# Nanobody variants against an AlpA family phage regulatory protein

Target, an AlpA family phage regulatory protein from Pseudomonadota: MTTSADKNTFSPEEQFLRAWDVAKLLGISIPTVWRWAREGKLPKPVKISQRITVWKKTEIIPCVEALQAG

Starting nanobody, numbered sequentially along the chain: QVQLVETGGGLVQAGGSLRLSCAASGRSISNNVIAWFRQAPGTEREFVALIKSDGSTRYADSVKGRFVISRDNDKNMAYLQMNSLKSEDTAIYYCGAAFRLPGITYTRPRFYAYWGQGTQVTVSS

The predicted pose of the binder on its target:
């Protein structure tokens, strides 16, 4: 649930997930994470640098909840 | 990354009508499921109506035939037309947005990623 920053360095709303983390949480492949983001089925990621793209955990958790309930 | 703002709430007499608006900013909501939920004091947030990106709609039984949800993707807006209002419709009304996944029924608040602050609707007898 919490990213690699287990200590209280950020609020829970500021936690970020890499594509691998999103794929694990949703139970889908990494390529599907990127495709669904392009298709608008998932939130668009945020680039924090040229090579690092992340998702806000607060936007992903509702998607996890929806898939798990279905 | 998406902000939702509800407007159009207020005091209205029973039998009257009111139109709520949900304005989205930050990003287009054209691919999202948009819904209205409501909450009276001491209760959980209750599903009212939703509209999916393909235009399909769903309503709670308590509002069918009286409320109409619609959207205007060009304006990044959604609306709830409330007719034949009853005292039991008194609540804070919230607009929510969810990412549309296949095979999901979006009637539960926990499926919604974005919420507005709510607008009060009070129906007087």
């Amino acid at each position: 649930m919490t990213t690699s920053a287990d200590k209280n360095t950020f609020s829970p709303e500021e936690q970020f997930l890499r594509a691998w983390d999103v794929a694990k949480l949703l139970g889908i492949s990494i390529p599907t994470v990127w495709r669904w983001a392009r298709e608008g089925k998932l939130p668009k990621p945020v680039k924090i640098s040229q090579r690092i793209t992340v998702w806000k955990k607060t936007e992903i958790i509702p998607c996890v909840e929806a898939l798990q309930a279905g | 990354q998406v902000q939702l703002v509800e407007t159009g709430g207020g005091l209205v007499q029973a039998g009257g009508s009111l139109r709520l608006s949900c304005a989205a900013s930050g990003r287009s909501i054209s691919n999202n499921v948009i819904a209205w939920f409501r909450q009276a004091p001491g209760t959980e947030r209750e599903f009212v109506a939703l509209i999916k990106s393909d235009g399909s709609t769903r309503y709670a039984d308590s509002v069918k035939g009286r409320f109409v949800i619609s959207r205007d993707n060009d304006k990044n807006m959604a609306y709830l037309q409330m007719n034949s209002l009853k005292s039991e419709d008194t609540a804070i009304y919230y607009c929510g947005a969810a990412f549309r996944l296949p095979g999901i029924t979006y009637t539960r608040p926990r499926f919604y990623a974005y919420w507005g602050q709510g607008t009060q609707v009070t129906v007087s007898s």

All structures and outcomes here are computed predictions, and none has been confirmed by experiment.

## 1. Position 101

The first variant changes leucine 101 to tyrosine in the binder's CDR3, where the leucine lies against target Trp36, Lys41, Cys63 and Leu67. The mutation is expected to hurt severely. No reliable binding arrangement emerges, so contacts cannot explain why tyrosine fares poorly in this sequence. The starting design remains the incumbent.

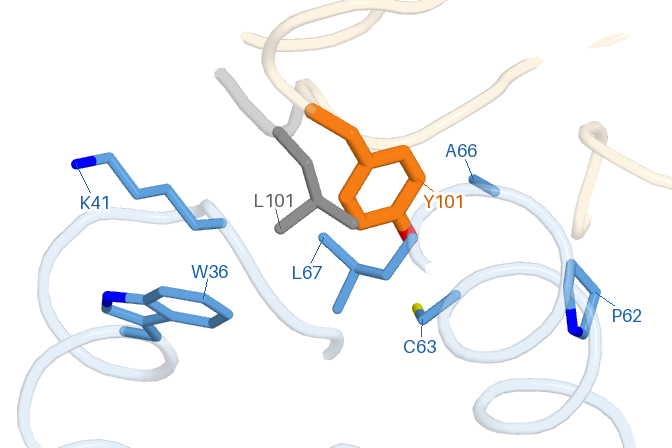
Leucine 101 to tyrosine, with the old side chain gray, the new one orange, and target Trp36, Lys41, Pro62, Cys63, Ala66 and Leu67 blue. Each close-up shows one of several predicted models, with close polar atoms joined by dashes; some don't hold up in repeat predictions, and the text doesn't count them.

## 2. Position 27

In CDR1, this variant changes arginine 27 to tyrosine. The arginine rests against target Lys44. No appreciable effect is expected, and the incumbent stays. Tyr27 finds no lasting partner, and binder Ala113 loses its contact with target Pro62. The original pairing of two positive side chains probably contributes little.

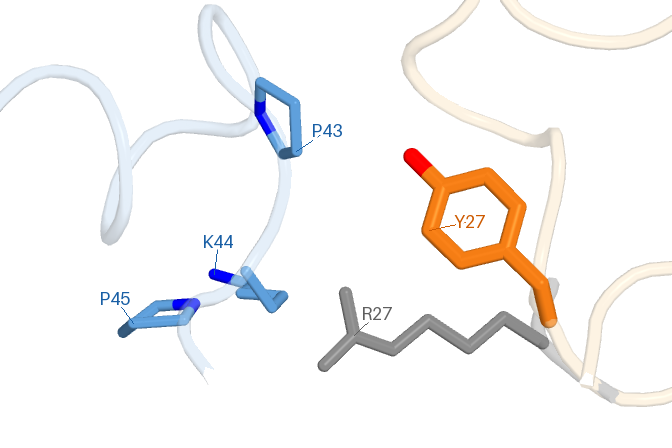
Arginine 27 to tyrosine, beside target Pro43, Lys44 and Pro45.

## 3. Position 104

The mutation is isoleucine 104 to asparagine, at a CDR3 residue that touches target Ala66. It is expected to help, and the variant becomes the incumbent.

Asn104 keeps that contact and adds a hydrogen bond to the Ala66 backbone. Binder Tyr106 now reaches Ala66 too, while binder Arg110 loses its packing against target Glu65 but retains the salt bridge. The gain plausibly comes from the amide, which can satisfy a backbone polar group as isoleucine cannot.

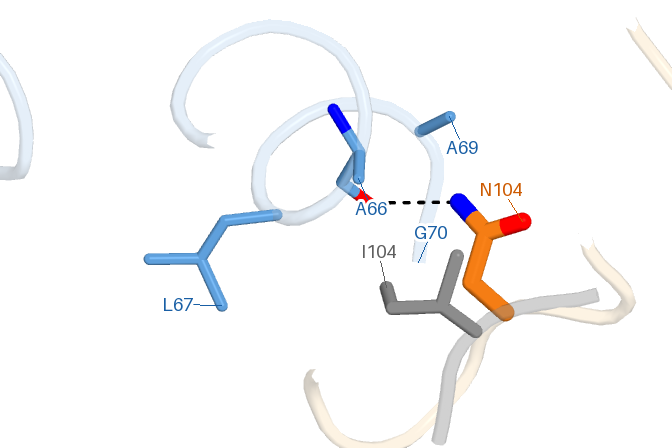
Isoleucine 104 to asparagine, near target Ala66, Leu67, Ala69 and Gly70.

## 4. Positions 99 and 111

Two CDR3 mutations come together: phenylalanine 99 to tryptophan and phenylalanine 111 to threonine. Phe99 covers target Lys41, Leu42, Pro43 and Cys63, and Phe111 covers target Glu65, Ala66 and Ala69. The pair is expected to hurt and is dropped.

Trp99 extends to target Gly40, whereas Thr111 no longer reaches Ala69. Binder Pro102 gains contact with target Trp36, and binder Arg110 packs against Glu65 again. Lost aromatic coverage at 111 may outweigh these additions, although the mutations cannot be judged separately.

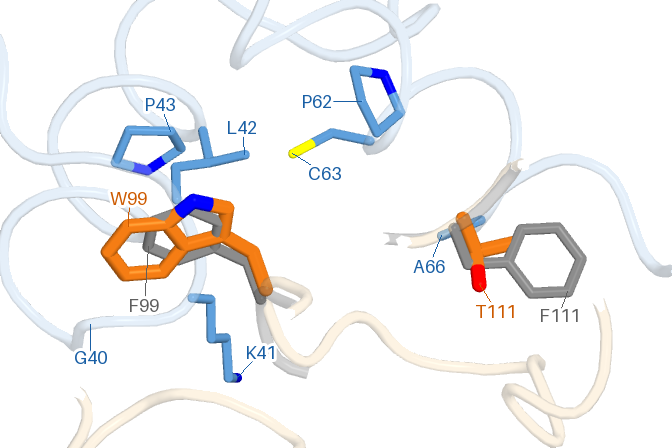
Phenylalanine 99 to tryptophan and phenylalanine 111 to threonine, with target Gly40 to Pro43, Pro62, Cys63 and Ala66.

## 5. Positions 31 and 110

This variant combines asparagine 31 to leucine in CDR1 with arginine 110 to glutamine in CDR3. Asn31 touches target Gly40, and Arg110 forms the salt bridge to target Glu65. Together they are expected to hurt greatly, so the incumbent stands. The complex is too uncertain to assign contacts. Neutral glutamine cannot make a salt bridge, which is a plausible cause, but Leu31 may contribute.

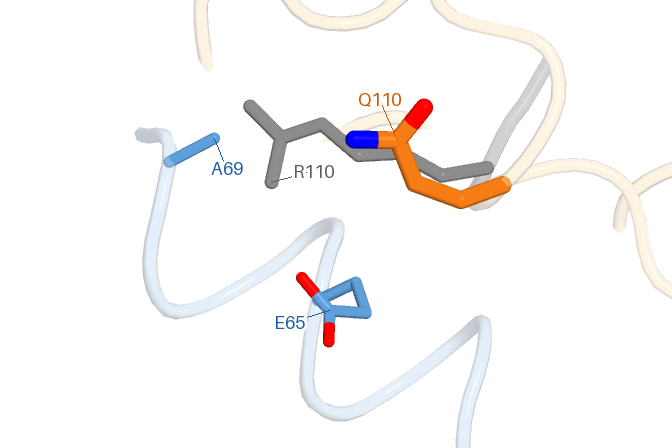
Arginine 110 to glutamine, overlaid on the earlier design's pose, with target Glu65 and Ala69.

## 6. Positions 33 and 54

The mutations are valine 33 to isoleucine in CDR1 and aspartate 54 to glycine in CDR2, neither at a residue in consistent contact with the target. This combination is expected to help, and both mutations join Asn104 in the new incumbent. The replacements also stay clear of the target, so contacts do not explain the gain. An indirect effect on loop shape is possible, from either or both.

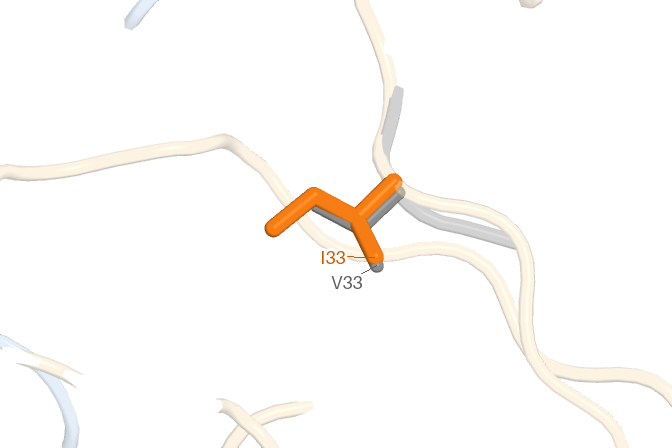
Valine 33 to isoleucine, with no target residue close enough to draw.

## 7. Positions 110 and 112

Here CDR3 carries arginine 110 to tryptophan and tyrosine 112 to arginine. Arg110 pairs with target Glu65, while Tyr112 only grazes target Pro62. The variant is expected to hurt badly and is discarded. It has no dependable modelled placement. The arginine two positions along apparently cannot stand in for the one removed, and losing the tyrosine may carry its own cost.

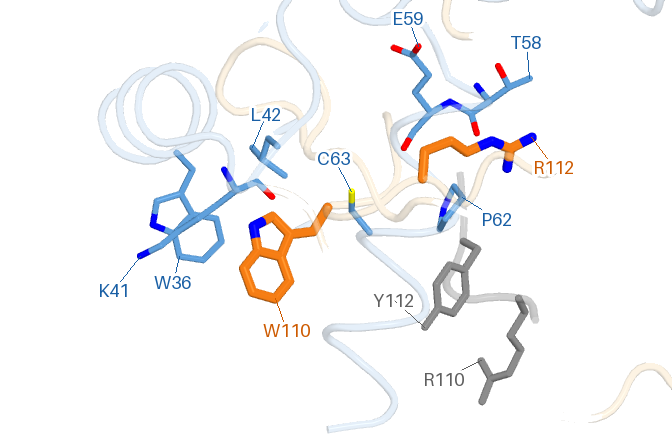
Arginine 110 to tryptophan and tyrosine 112 to arginine, overlaid on the earlier design's pose, with target residues including Trp36, Glu59, Pro62 and Cys63.

## 8. Positions 104 and 110

A reversion, asparagine 104 to isoleucine, accompanies arginine 110 to valine. The incumbent's residues supply the hydrogen bond to the target Ala66 backbone and the salt bridge to target Glu65. These changes are expected to hurt greatly, and neither is kept.

Ile104 and Val110 still touch Ala66 and Glu65, respectively, but both polar interactions are gone. Nonpolar contact seems a poor substitute, consistent with variant 3 for position 104.

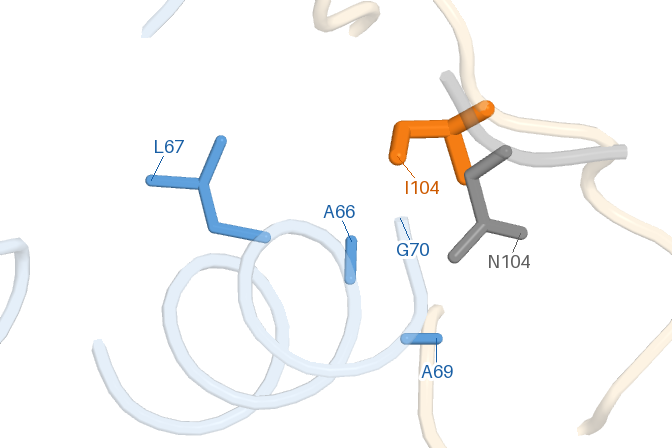
Asparagine 104 to isoleucine, near target Ala66, Leu67, Ala69 and Gly70.

## 9. Position 101

The mutation leucine 101 to tyrosine returns, now alongside Ile33, Gly54 and Asn104. In this incumbent the leucine touches target Trp36, Cys63 and Leu67. The change is expected to hurt and is not adopted.

Tyr101 keeps those partners, adds target Ala66 and hydrogen-bonds to the target Lys41 backbone. Binder Gln1 and Phe99 gain contacts with target Lys44 and Gly40, respectively, and binder Arg27 bonds to the target Leu42 backbone. However, binder Tyr114 loses its hydrogen bond to target Glu59. That loss may matter, but the otherwise richer contacts leave the result largely unexplained.

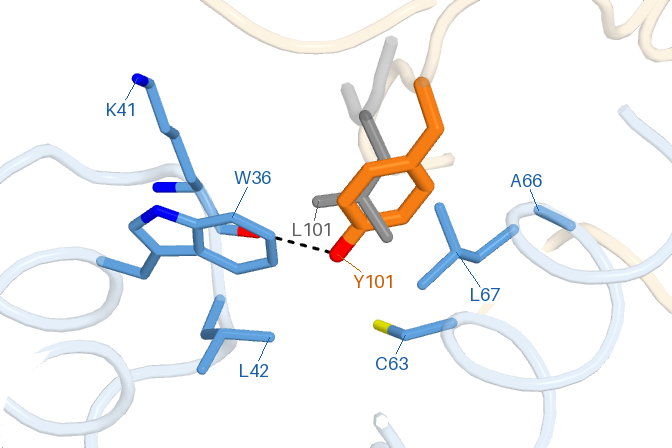
Leucine 101 to tyrosine, among target Trp36, Lys41, Leu42, Cys63, Ala66 and Leu67.

## 10. Position 112

The single mutation tyrosine 112 to glutamine alters the CDR3 residue that brushes target Pro62. On its own it is expected to hurt severely, leaving the incumbent in place. The prediction settles on no credible complex. So marginal a contact hardly explains this, and the ring may instead support the CDR3 conformation. The same loss could contribute to the outcome of variant 7.

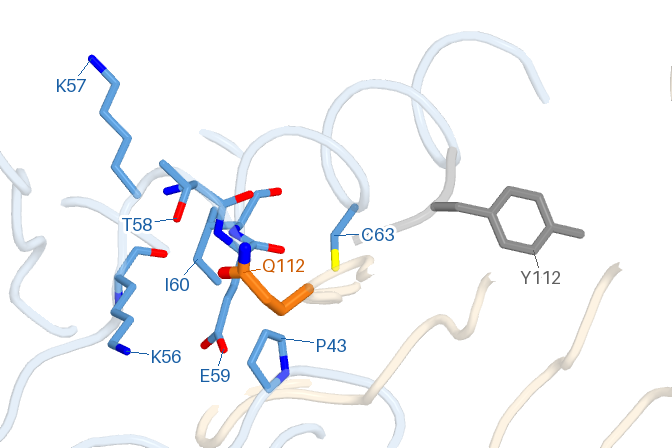
Tyrosine 112 to glutamine, overlaid on the earlier design's pose, with target Pro43, Lys56 to Ile60 and Cys63.

## 11. Positions 27 and 106

This variant pairs arginine 27 to glutamate with tyrosine 106 to arginine. Arg27 lies against target Lys44, and Tyr106 in CDR3 against target Ala66. The pair is expected to hurt substantially and is set aside.

Despite its opposite charge, Glu27 only skims Lys44. Arg106 still meets Ala66, but binder Asn104 loses its packing there. Binder Arg100 gains contact with target Lys41 and a hydrogen bond to the target Glu39 backbone. Disturbance around Ala66 is a possible cause, though neither mutation is isolated.

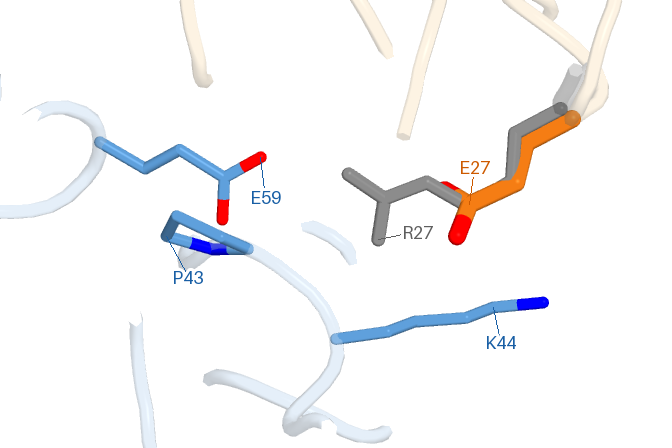
Arginine 27 to glutamate, with target Pro43, Lys44 and Glu59.

## 12. Position 34

The mutation isoleucine 34 to valine shortens a CDR1 side chain that has no regular contact with the target. It is expected to make little difference, and the incumbent keeps Ile34. Val34 makes no such contact either, and the similar branched side chain probably serves the fold equally well.

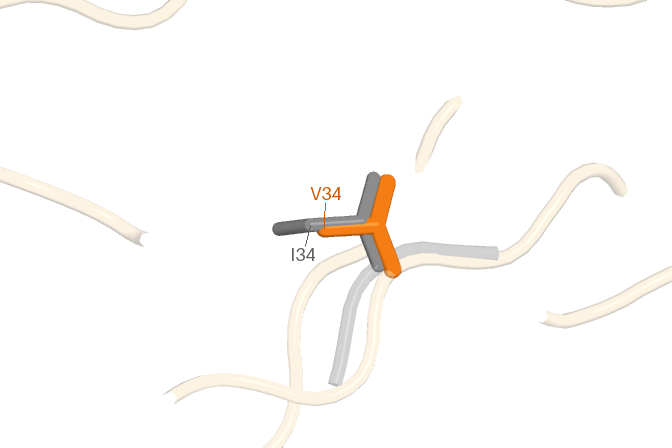
Isoleucine 34 to valine, with no target residue near enough to show.

## 13. Positions 99 and 111

The mutations here are phenylalanine 99 to tyrosine and phenylalanine 111 to lysine. The first ring sits on target Lys41, Leu42, Pro43 and Cys63, and the second on target Glu65, Ala66 and Ala69. The combination is expected to hurt, so both phenylalanines stay.

Tyr99 keeps the same partners. Lys111 hydrogen-bonds to the target Gln68 backbone but gives up Ala69, and binder Arg110 regains packing against Glu65. As in variant 4, a poorer outcome accompanies the loss of Ala69, suggesting that a ring suits position 111, although position 99 changes both times.

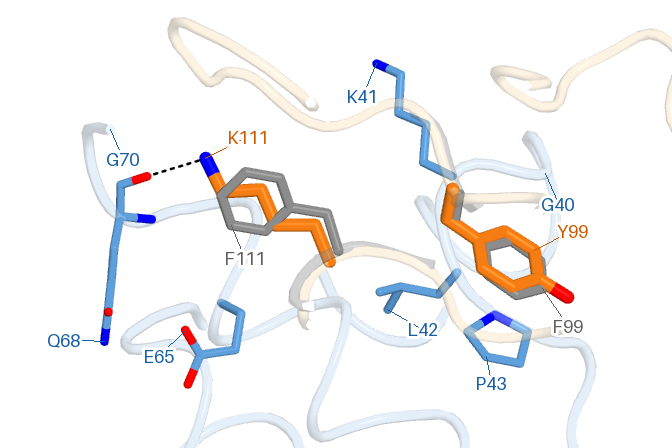
Phenylalanine 99 to tyrosine and phenylalanine 111 to lysine, with target Gly40 to Pro43, Glu65, Gln68 and Gly70.

## 14. Positions 27 and 113

This variant joins arginine 27 to proline with alanine 113 to leucine. Arg27 touches target Lys44, and Ala113 in CDR3 touches target Pro62. The changes are expected to hurt greatly and are not retained. With no trustworthy complex to inspect, the cause is open: proline may distort CDR1, or leucine may crowd Pro62.

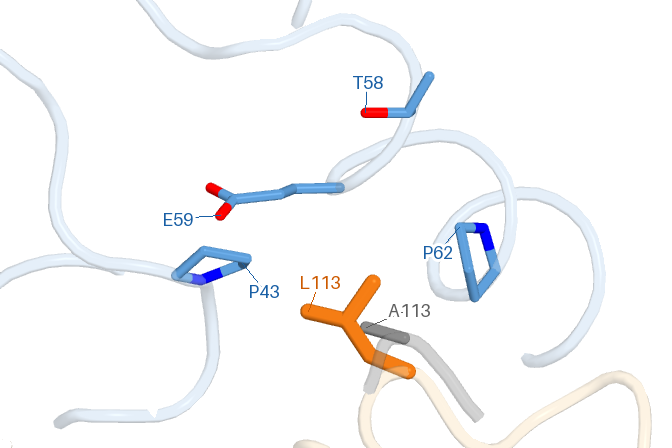
Alanine 113 to leucine, beside target Pro43, Thr58, Glu59 and Pro62.

## 15. Positions 100 and 101

Adjacent CDR3 residues change together, arginine 100 to glutamate and leucine 101 to tyrosine. Arg100 makes glancing contact with target Lys41, and Leu101 rests on target Trp36, Cys63 and Leu67. This pair is expected to help, and the variant takes over as incumbent.

Tyr101 again adds target Ala66 and the hydrogen bond to the Lys41 backbone, while Glu100 has no persistent partner. Binder Asn31 now bonds to the target Glu39 backbone and binder Phe99 reaches target Gly40. Binder Asn104 loses its packing on Ala66 but keeps its hydrogen bond.

Variant 9 differs only at position 100, so glutamate is what makes the tyrosine-bearing design favorable. Removing a positive charge near Lys41 may let the loop settle, and binder Tyr114 now keeps its bond to target Glu59. Glu100 is not tested with Leu101.

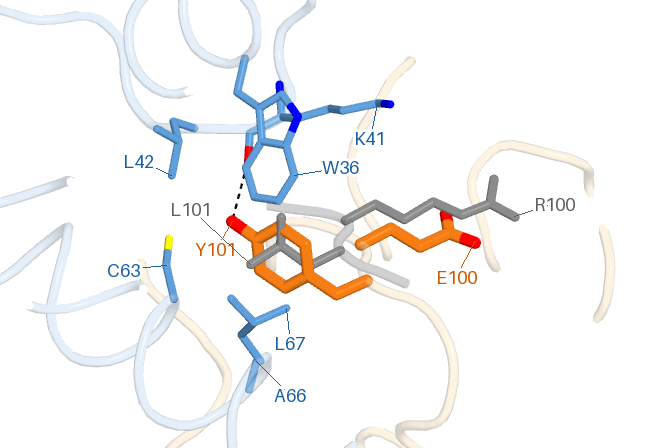
Arginine 100 to glutamate and leucine 101 to tyrosine, with target Trp36, Lys41, Leu42, Cys63, Ala66 and Leu67.

## 16. Position 101

The mutation is tyrosine 101 to tryptophan. The tyrosine touches target Trp36, Cys63, Ala66 and Leu67 and bonds to the target Lys41 backbone. The swap is expected to hurt severely, and Tyr101 stays.

Trp101 contacts Trp36, Lys41 and Leu67 but loses Cys63, Ala66 and the hydrogen bond. The bonds from binder Asn31 to target Glu39 and binder Tyr114 to target Glu59 also disappear. The larger ring lacks the hydroxyl and probably shifts the binder.

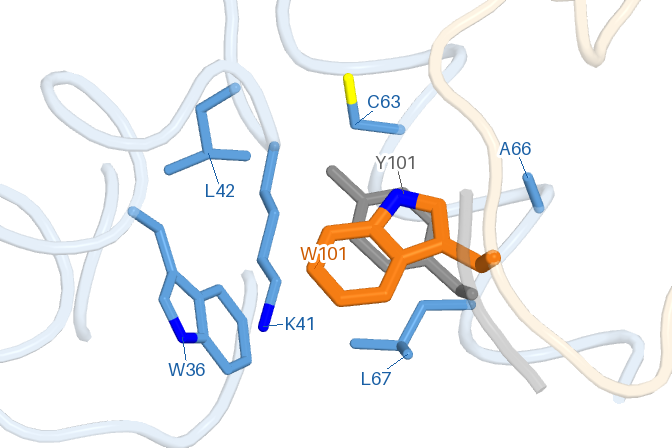
Tyrosine 101 to tryptophan, among target Trp36, Lys41, Leu42, Cys63, Ala66 and Leu67.

## 17. Positions 31 and 110

This variant combines asparagine 31 to leucine with arginine 110 to glutamate. Asn31 bonds to the target Glu39 backbone, and Arg110 pairs with target Glu65. The mutations are expected to hurt greatly, and the incumbent is unchanged.

Leu31 merely rests on target Gly40, while Glu110 scarcely reaches target Pro62 and Glu65. Losing both polar interactions and placing a negative charge near Glu65 probably explains the decline.

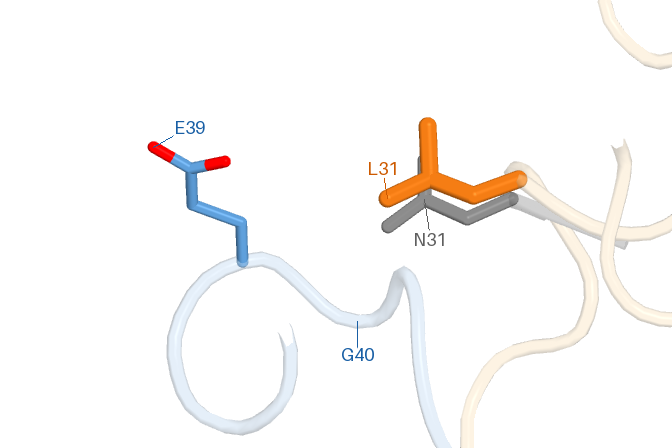
Asparagine 31 to leucine, beside target Glu39 and Gly40.

## Overall best design

Variant 15 is the best design, carrying Ile33, Gly54, Glu100, Tyr101 and Asn104. Together these are expected to help greatly relative to the start, and the interface is predicted with confidence.

Final sequence: QVQLVETGGGLVQAGGSLRLSCAASGRSISNNIIAWFRQAPGTEREFVALIKSGGSTRYADSVKGRFVISRDNDKNMAYLQMNSLKSEDTAIYYCGAAFEYPGNTYTRPRFYAYWGQGTQVTVSS

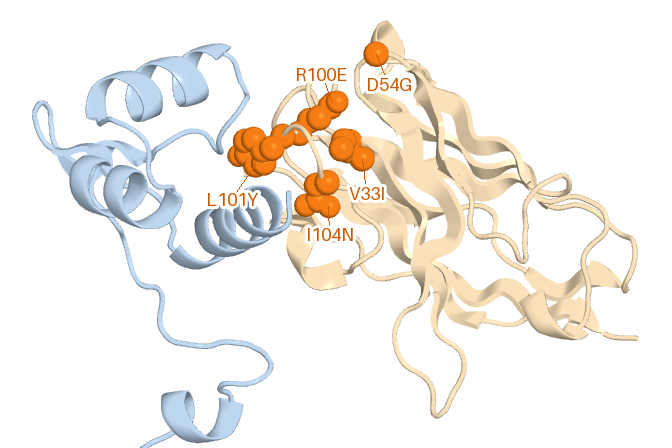
The final complex, with the target pale blue, the binder pale orange and side chains that differ from the start as orange spheres.

## What the predictions favor for this target

CDR3 carries most of the interface. The predictions favor phenylalanine at binder position 99, over target Gly40 to Pro43 and Cys63, and at 111, over target Glu65, Ala66 and Ala69, though these are only tested jointly. At 101 they favor tyrosine beside target Trp36 and Leu67, but only with Glu100 among the sequences tried.

Polar interactions surround this core. Binder Asn104 and Asn31 bond to the backbones of target Ala66 and Glu39, respectively, and binder Tyr114 bonds to target Glu59. Binder Arg110 supplies a positive charge for target Glu65. Every variant replacing it is expected to hurt greatly, although each carries a second mutation.

The predictions also favor keeping binder Tyr112 despite its minimal contact, and the Ile33 and Gly54 pair despite having none. More tentatively, they support binder Tyr106 against target Ala66 and a small residue at 113 against target Pro62. They argue against tryptophan at 101, trading polar partners for nonpolar side chains, and treating additional contacts as sufficient evidence of a better design.